# A minibinder against a kinase surface

The starting design is an 89-residue helical minibinder laid against part of a non-specific serine/threonine protein kinase from Gouania willdenowi.

Target: MNCYTVLELVGEDSFGCVHRGRNKHTSQVVALKFIKKRGLSQAELKELKKEINIMTGLKHHNIVQLYDSFETQSEVVIVTEIVKEQLFHILEQNKSLPETLVQNIACQLVSALYYLHSNHIIHCDLKLQNILLGKGGVVKLCDFG

Starting design: MGEFFLRLLVAFAQVVIEELVKLQQKYDIPPSDVIEALSSEEGAKKLLKAMKRLEEKLRERGIDSFESVEEIVEFIKKEGEEIIKELSQ

Backbone model:
């Protein structure tokens, strides 16, 4: 069943692409990540499904929320909250961040990392690219597998 | 604060959390007290102060960049152990 309208492409990498989407029932704007099965071994696909199950159970203010996931014949689709800005992009444009903003980021980063560790995500290799910045200075971690 | 400092911050926070969880498990310390302290405004200031000390250690070694996140983590575990212990108290 197609519960989402697929909108413009937002990004892509070697394993798939991300589109902006909209929930047909609630009109909520989401991120849709499409991962092609053909590029994955059976072991890799099994690990992806395991990771999705773990992510489904994560609920934290500072972690990008997974709303839904489903499969088609050719793809695994992951539906998440959409977040306005990438911290790395902001840093590229401005070259630096004020200390007060960095303090705010540090607070939220510690809270999110502790939550992830408590849920057995301890080999997370976070980079600046995994940090998003939403409305009101809310920090969101993404793609931490 | 620039890109290098922020990359160091991300790696340092990961190491700090790993070490705090080990200490929590070893000594049966309530995790909520430590995490609430570190994620508070005061804890964030302590974390940034610790980061500035780590940056000084890098400068003393003549290190102004890392090629990977793994290098940053290894430096922190090796050279930042005392700083991390102070944060847990």
């Amino acid at each position: 069943m197609n519960c989402y309208t697929v909108l413009e492409l937002v990004g892509e990498d070697s394993f798939g692409c991300v589109h902006r989407g909209r929930n047909k029932h609630t009109s909520q704007v989401v991120a849709l990540k499409f991962i092609k099965k053909r590029g994955l071994s059976q072991a890799e696909l099994k690990e992806l499904k395991k990771e999705i199950n773990i992510m489904t159970g994560l609920k934290h203010h500072n972690i990008v929320q997974l709303y839904d996931s489903f499969e088609t014949q050719s793809e695994v689709v992951i539906v998440t909250e959409i977040v306005k800005e990438q911290l790395f992009h902001i840093l590229e444009q401005n070259k630096s961040l004020p200390e007060t903003l960095v303090q705010n980021i540090a607070c939220q980063l510690v809270s999110a990392l502790y939550y992830l560790h408590s849920n057995h995500i301890i080999h997370c290799d976070l980079k600046l690219q995994n940090i998003l910045l939403g409305k009101g200075g809310v920090v969101k971690l993404c793609d931490f597998g | 604060m620039g890109e290098f400092f922020l990359r160091l911050l991300v790696a340092f926070a990961q190491v700090v959390i790993e070490e705090l969880v080990k200490l929590q498990q070893k000594y049966d310390i309530p995790p909520s007290d430590v995490i609430e302290a570190l994620s508070s405004e005061e804890g964030a200031k302590k974390l940034l102060k610790a980061m500035k000390r780590l940056e000084e250690k890098l400068r003393e070694r003549g290190i102004d960049s890392f090629e990977s996140v793994e290098e940053i983590v290894e430096f922190i575990k090796k050279e930042g152990e005392e700083i991390i212990k102070e944060l847990s108290q």

Binder helix 1 runs along a largely hydrophobic strip of the target, from L91 and L97 past L109 to Y114 and H117. Helix 2 touches target Y114, while helix 3 lies by target Q103 and forms a salt bridge from binder K52 to target E99. All structures and binding effects here are inferred by computation, not observed.

Each mutant is made from the running best and compared with it. Mutations always name binder residues.

## Along helix 1

How does L6M/A13R/I17K fare?

Prediction: It is strongly disfavored by the calculation, and no reliable binding mode emerges. Binder L6 sits among target L91, L97, V102 and L128, A13 faces L109, and I17 meets L113, Y114 and H117. Long, charged side chains at the mostly nonpolar sites 13 and 17 are plausible culprits.

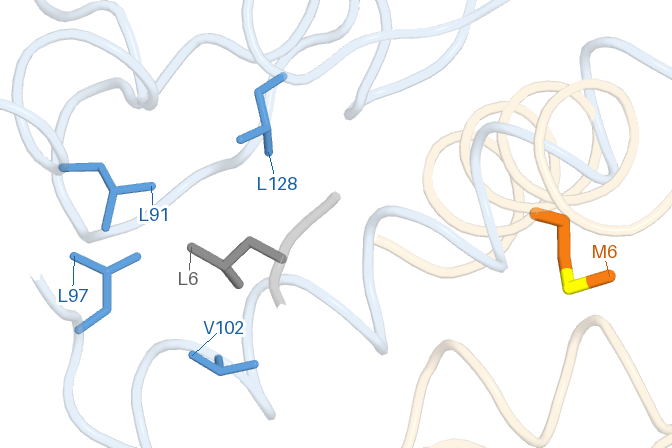
L6M, overlaid on the earlier design's pose, among target L91, L97, V102 and L128, with the old side chain gray, the new orange and target residues blue. The close-ups each come from a single predicted structure, whose polar contacts are dashed; the text goes by what most predictions agree on, which may be fewer bonds.

What does E3R/E18M do?

Prediction: It is predicted to destabilize the complex severely, leaving the binder's placement uncertain. Binder E3 rests on target L91, and E18 only grazes H117. Both mutations remove negative charge, but these modest contacts do not explain the result.

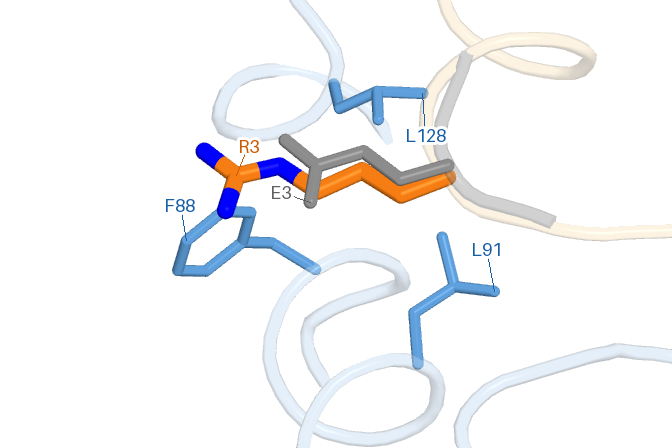
E3R near target F88, L91 and L128.

What follows from R7K/L9F/L47F?

Prediction: The mutant is predicted to be very damaging, with no dependable docking. Binder R7 lies on target L128, L9 on A106, and L47 brushes A106 and V110. Two rigid rings near the same target helix may crowd it.

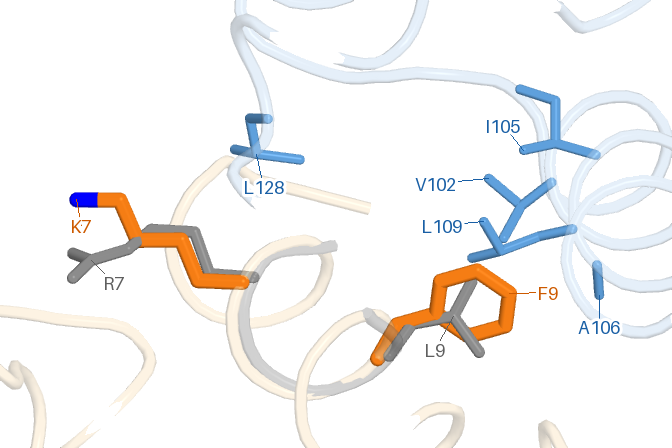
L9F and R7K near target V102, I105, A106, L109 and L128.

And L9F/E18S/L38V?

Prediction: Affinity is expected to fall sharply, and the pose is again unresolved. Binder E18 and L38 only skim target H117 and V110, respectively. Suspicion falls on the phenylalanine facing target A106, though shortening L38 could also loosen the binder's own fold.

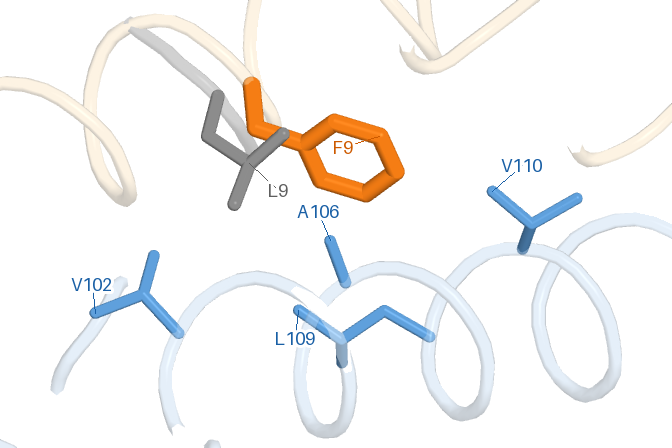
L9F near target V102, A106, L109 and V110.

## Around target L113 and Q103

How does Q14K/K45E compare?

Prediction: The modelled interface deteriorates. Binder Q14 contacts target L113 and L126 and hydrogen-bonds to the L126 backbone. Lysine gives these up for a hydrogen bond to the C124 backbone, while position 45 stays marginal to target Q103. The neutral amide appears to fit this loop better.

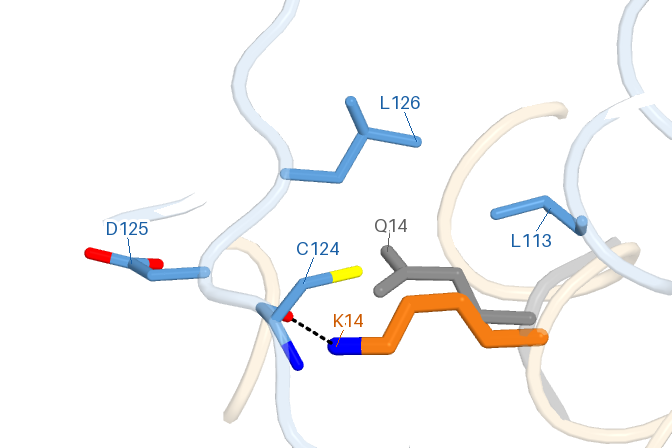
Q14K near target L113, C124, D125 and L126.

What is the effect of I17V/A44G?

Prediction: The pair is strongly favored by the calculation and becomes the running best. Binder V17 keeps target L113 and Y114 but exchanges H117 for V110. G44 only grazes Q103 and C107, where alanine rested on Q103. Binder L47 gains contact with target A106, and L48 with E99. Smaller side chains may let the helices settle closer, although neither mutation can be credited alone.

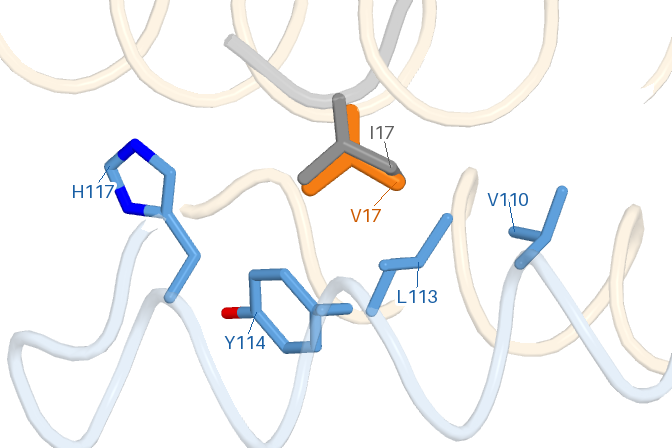
I17V near target V110, L113, Y114 and H117.

## The N-terminal end and helices 2 and 3

How does M1W/S40A affect the running best, I17V/A44G?

Prediction: It is expected to reduce affinity greatly. Like methionine, binder W1 touches target E99 and V102 and makes a backbone hydrogen bond to L97. Position 40 remains at the fringe of target C107. The unchanged contacts offer no explanation.

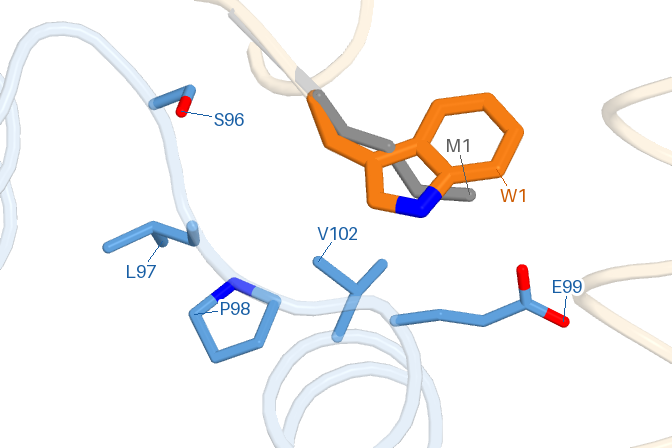
M1W near target S96, L97, P98, E99 and V102.

What happens with R7E/I35A/S40I?

Prediction: The modelled interface deteriorates markedly. Binder E7 still meets target L128, and I40 only brushes C107. Alanine at 35, however, loses isoleucine's hold on target V110 and Y114. Binder P31 also leaves Y114 as V34 and L38 move onto it, suggesting that helix 2 shifts without its hydrophobic support.

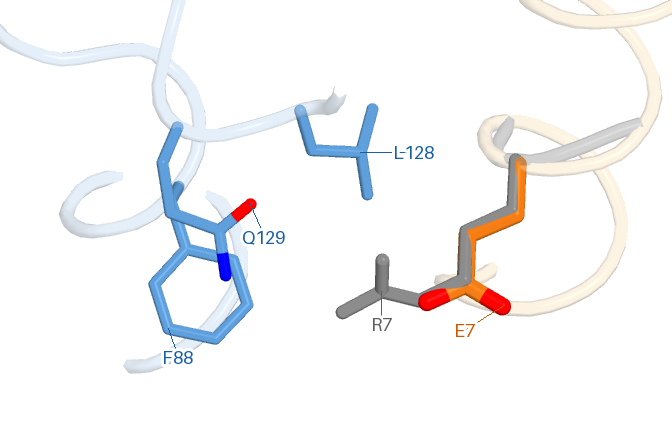
R7E near target F88, L128 and Q129.

Where does F5M/A13W/S39Y lead?

Prediction: It is predicted to be highly damaging, and no trustworthy complex forms. In the running best, binder F5 touches target V102, A13 touches L109 and S39 touches S111. Large aromatics probably lack room where alanine and serine already reach the target.

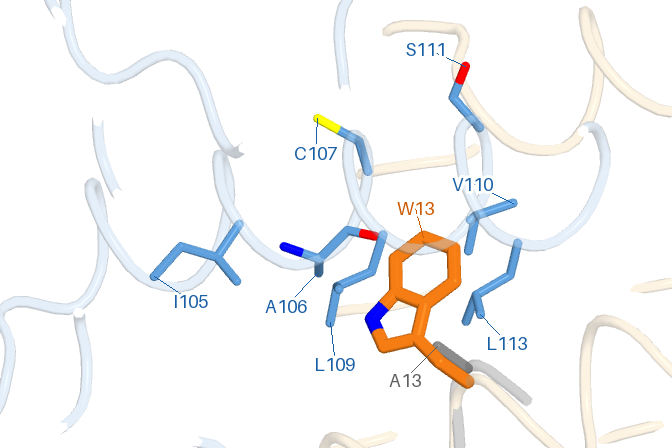
A13W, overlaid on the earlier design's pose, near target A106, L109, V110 and L113.

What about R7Y/L48A?

Prediction: The calculation strongly disfavors it. Binder Y7 retains target L128, while A48 keeps Q103 but no longer reaches E99. Binder M1 loses its L97 hydrogen bond and its contacts with E99 and V102. New contacts from binder L6 to target L87 and F88, and from L9 to I105, apparently do not compensate.

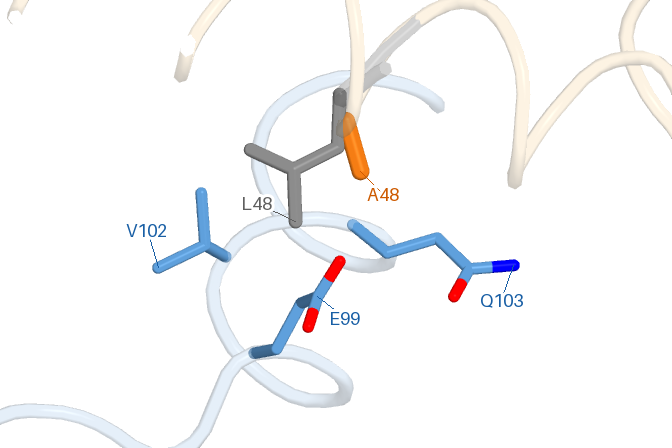
L48A near target E99, V102 and Q103.

How does M1I/V10S perform?

Prediction: A large destabilization of the complex is predicted. Binder I1 merely brushes target K95, forfeiting methionine's contacts and backbone hydrogen bond. Small, polar S10 makes only faint contacts where valine rested on target L126. Binder L6 also leaves L97 and V102 for F88, so helix 1 seems to slip from its seat.

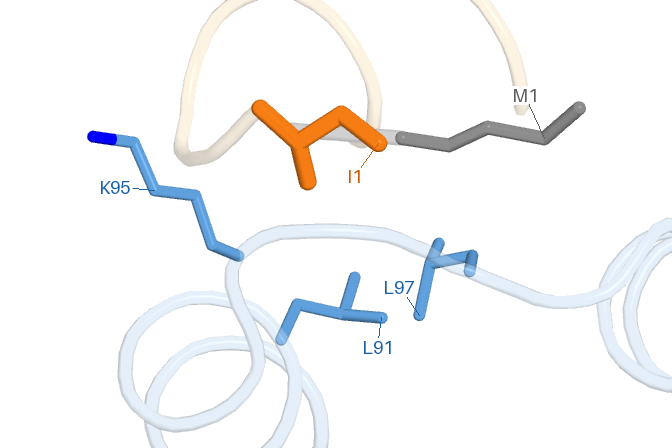
M1I, with the old binder overlaid on the new pose, near target L91, K95 and L97.

## Facing target V102 and A106

What does L9F/S39A bring?

Prediction: Affinity is expected to drop steeply. Binder F9 touches target I105 and L109 as well as A106, but A39 loses S111 and binder Q14 loses L113. The ring may wedge helix 1 outward. Every mutant containing L9F fares badly, though it is never tested alone.

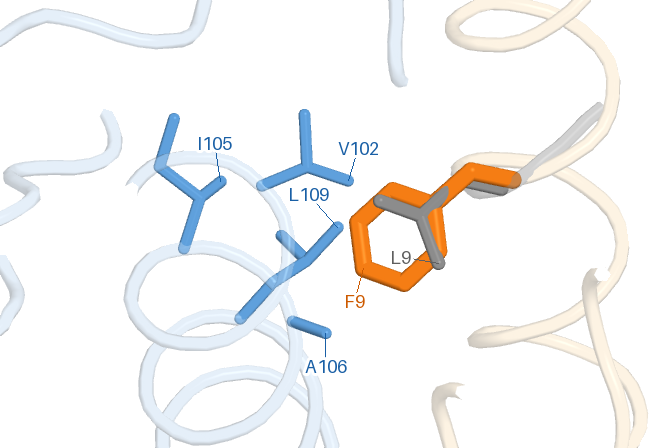
L9F near target V102, I105, A106 and L109.

How is F5R/L47Y judged?

Prediction: It is heavily disfavored by the calculation. Charged binder R5 only skims target L97 and V102, where phenylalanine covered V102. Y47 keeps A106 but loses V110, and binder M1 loses its hold on L97, E99 and V102. More polar side chains seem ill suited to these nonpolar patches.

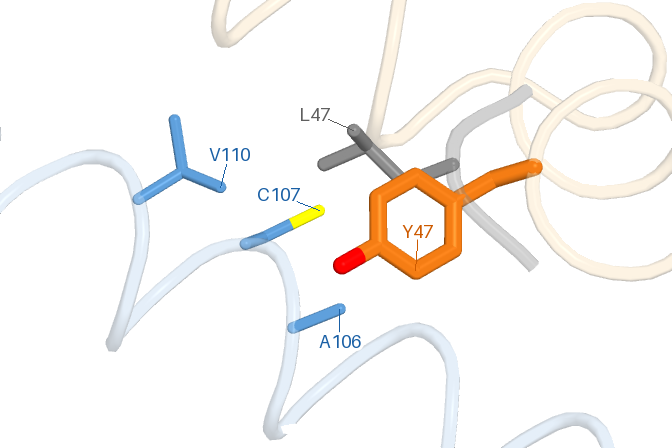
L47Y near target A106, C107 and V110.

## The L97 and L128 cluster

What results from L6R/L47M?

Prediction: The mutant is predicted to be severely damaging and has no credible pose. Arginine replaces the binder leucine enclosed by target L91, L97, V102 and L128, where burying a charge is likely costly. Any effect of methionine at 47, facing A106 and V110, cannot be separated out.

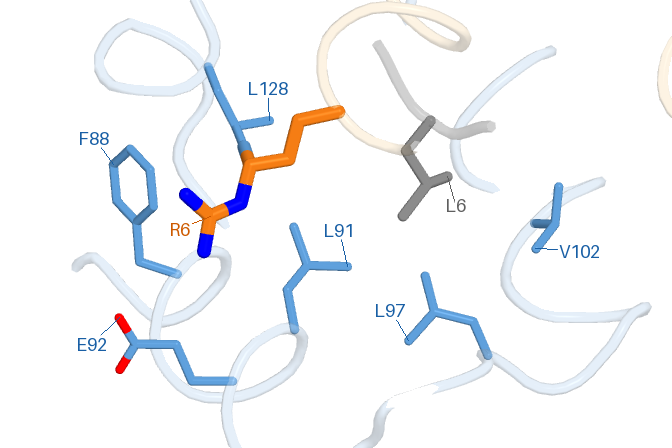
L6R near target L91, L97, V102 and L128.

And F5E/V10G?

Prediction: The complex is predicted to be greatly destabilized, with its geometry left uncertain. Glutamate puts a charge where binder F5 meets target V102. Glycine removes the side chain that rests on target L126 and may also weaken helix 1.

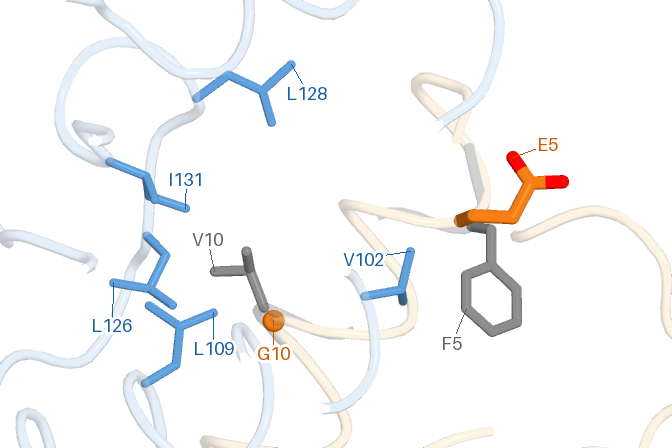
V10G and F5E near target V102, L109, L126, L128 and I131.

How does E3G/L6R turn out?

Prediction: Expected affinity is much lower, and the binder finds no convincing position. Glycine removes the side chain lying on target L91, and arginine again faces the hydrophobic cluster. Both L6R mutants are consistent with a need for a nonpolar residue here.

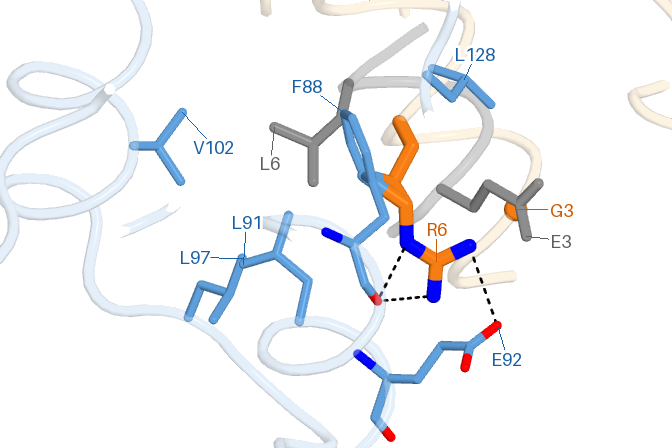
L6R and E3G near target F88, L91, L97, V102 and L128.

## Helix 2 and its neighbors

What does S39E/L47H do?

Prediction: The modelled interface deteriorates greatly. Binder E39 gains a hydrogen bond to target S111, but H47 keeps only A106, losing V110. Binder L6 also loses V102, and Q14 loses L113. The new bond apparently cannot offset the lost nonpolar contacts.

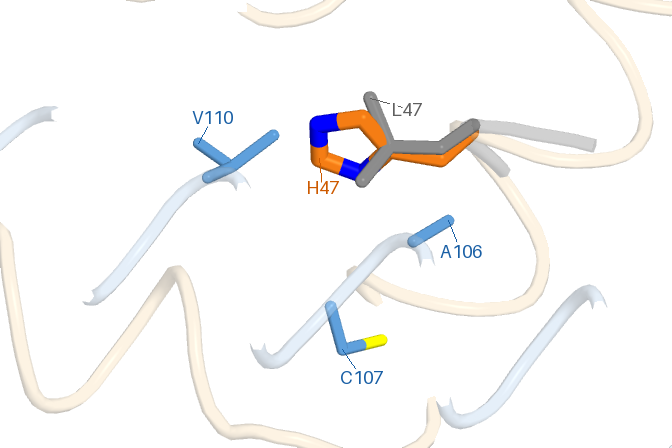
L47H near target A106, C107 and V110.

What comes of L6M/P31L/A37K?

Prediction: It is predicted to be advantageous and becomes the running best, keeping I17V/A44G. Binder M6 retains all of leucine's partners and adds target I105. L31 meets Y114 as proline did, and K37 makes no lasting target contact. Binder E3 loses L91, and V21 loses Y114. Flexible methionine may fill the cluster better, but the gain belongs to the combination. It also suggests that L6M was not the main problem in L6M/A13R/I17K.

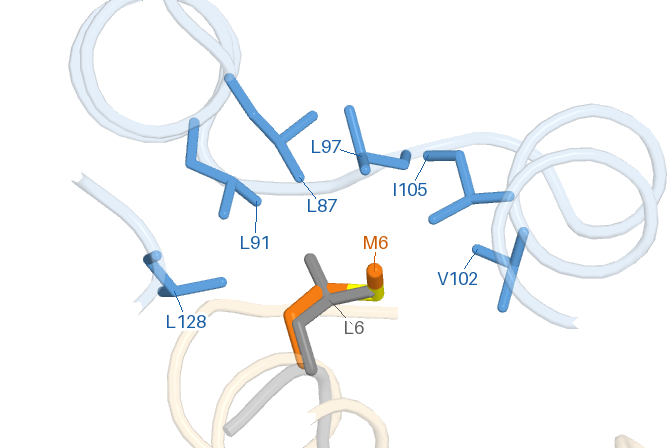
L6M among target L87, L91, L97, V102, I105 and L128.

## The complete interface

The overall best is L6M/I17V/P31L/A37K/A44G. The calculation favors it strongly over the start and models its interface with confidence.

Final design: MGEFFMRLLVAFAQVVVEELVKLQQKYDIPLSDVIEKLSSEEGGKKLLKAMKRLEEKLRERGIDSFESVEEIVEFIKKEGEEIIKELSQ

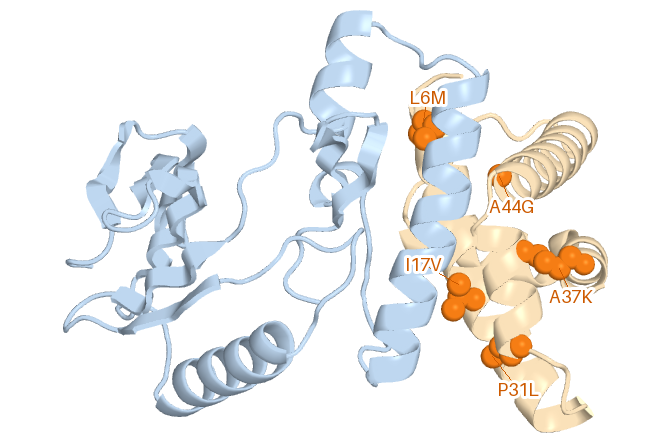
The final complex, with the target pale blue, the binder pale orange and side chains that differ from the start as orange spheres.

What does this target want? Because mutations always come in groups, preferences at single positions remain inferences.

On binder helix 1, the predictions favor methionine or leucine at 6 in the target's L91, L97, V102 and L128 cluster, with F5, L9 and V10 as nonpolar neighbors. They favor small A13 against target L109, the Q14 amide at the L126 backbone, and compact V17 against V110, L113 and Y114, paired with G44. Binder M1 holds the end through its backbone bond to target L97.

On helices 2 and 3, they favor binder L31 and I35 at target Y114, small S39 at S111, L47 over A106 and V110, and L48 beside the salt bridge from K52 to target E99.

They disfavor mutants with charge at binder positions 5, 6, 13 or 17, aromatic rings at 1, 9, 13, 39 or 47, or trimmed side chains at 10, 35 or 48. Overall, the predictions favor a close, mostly aliphatic fit over added bulk.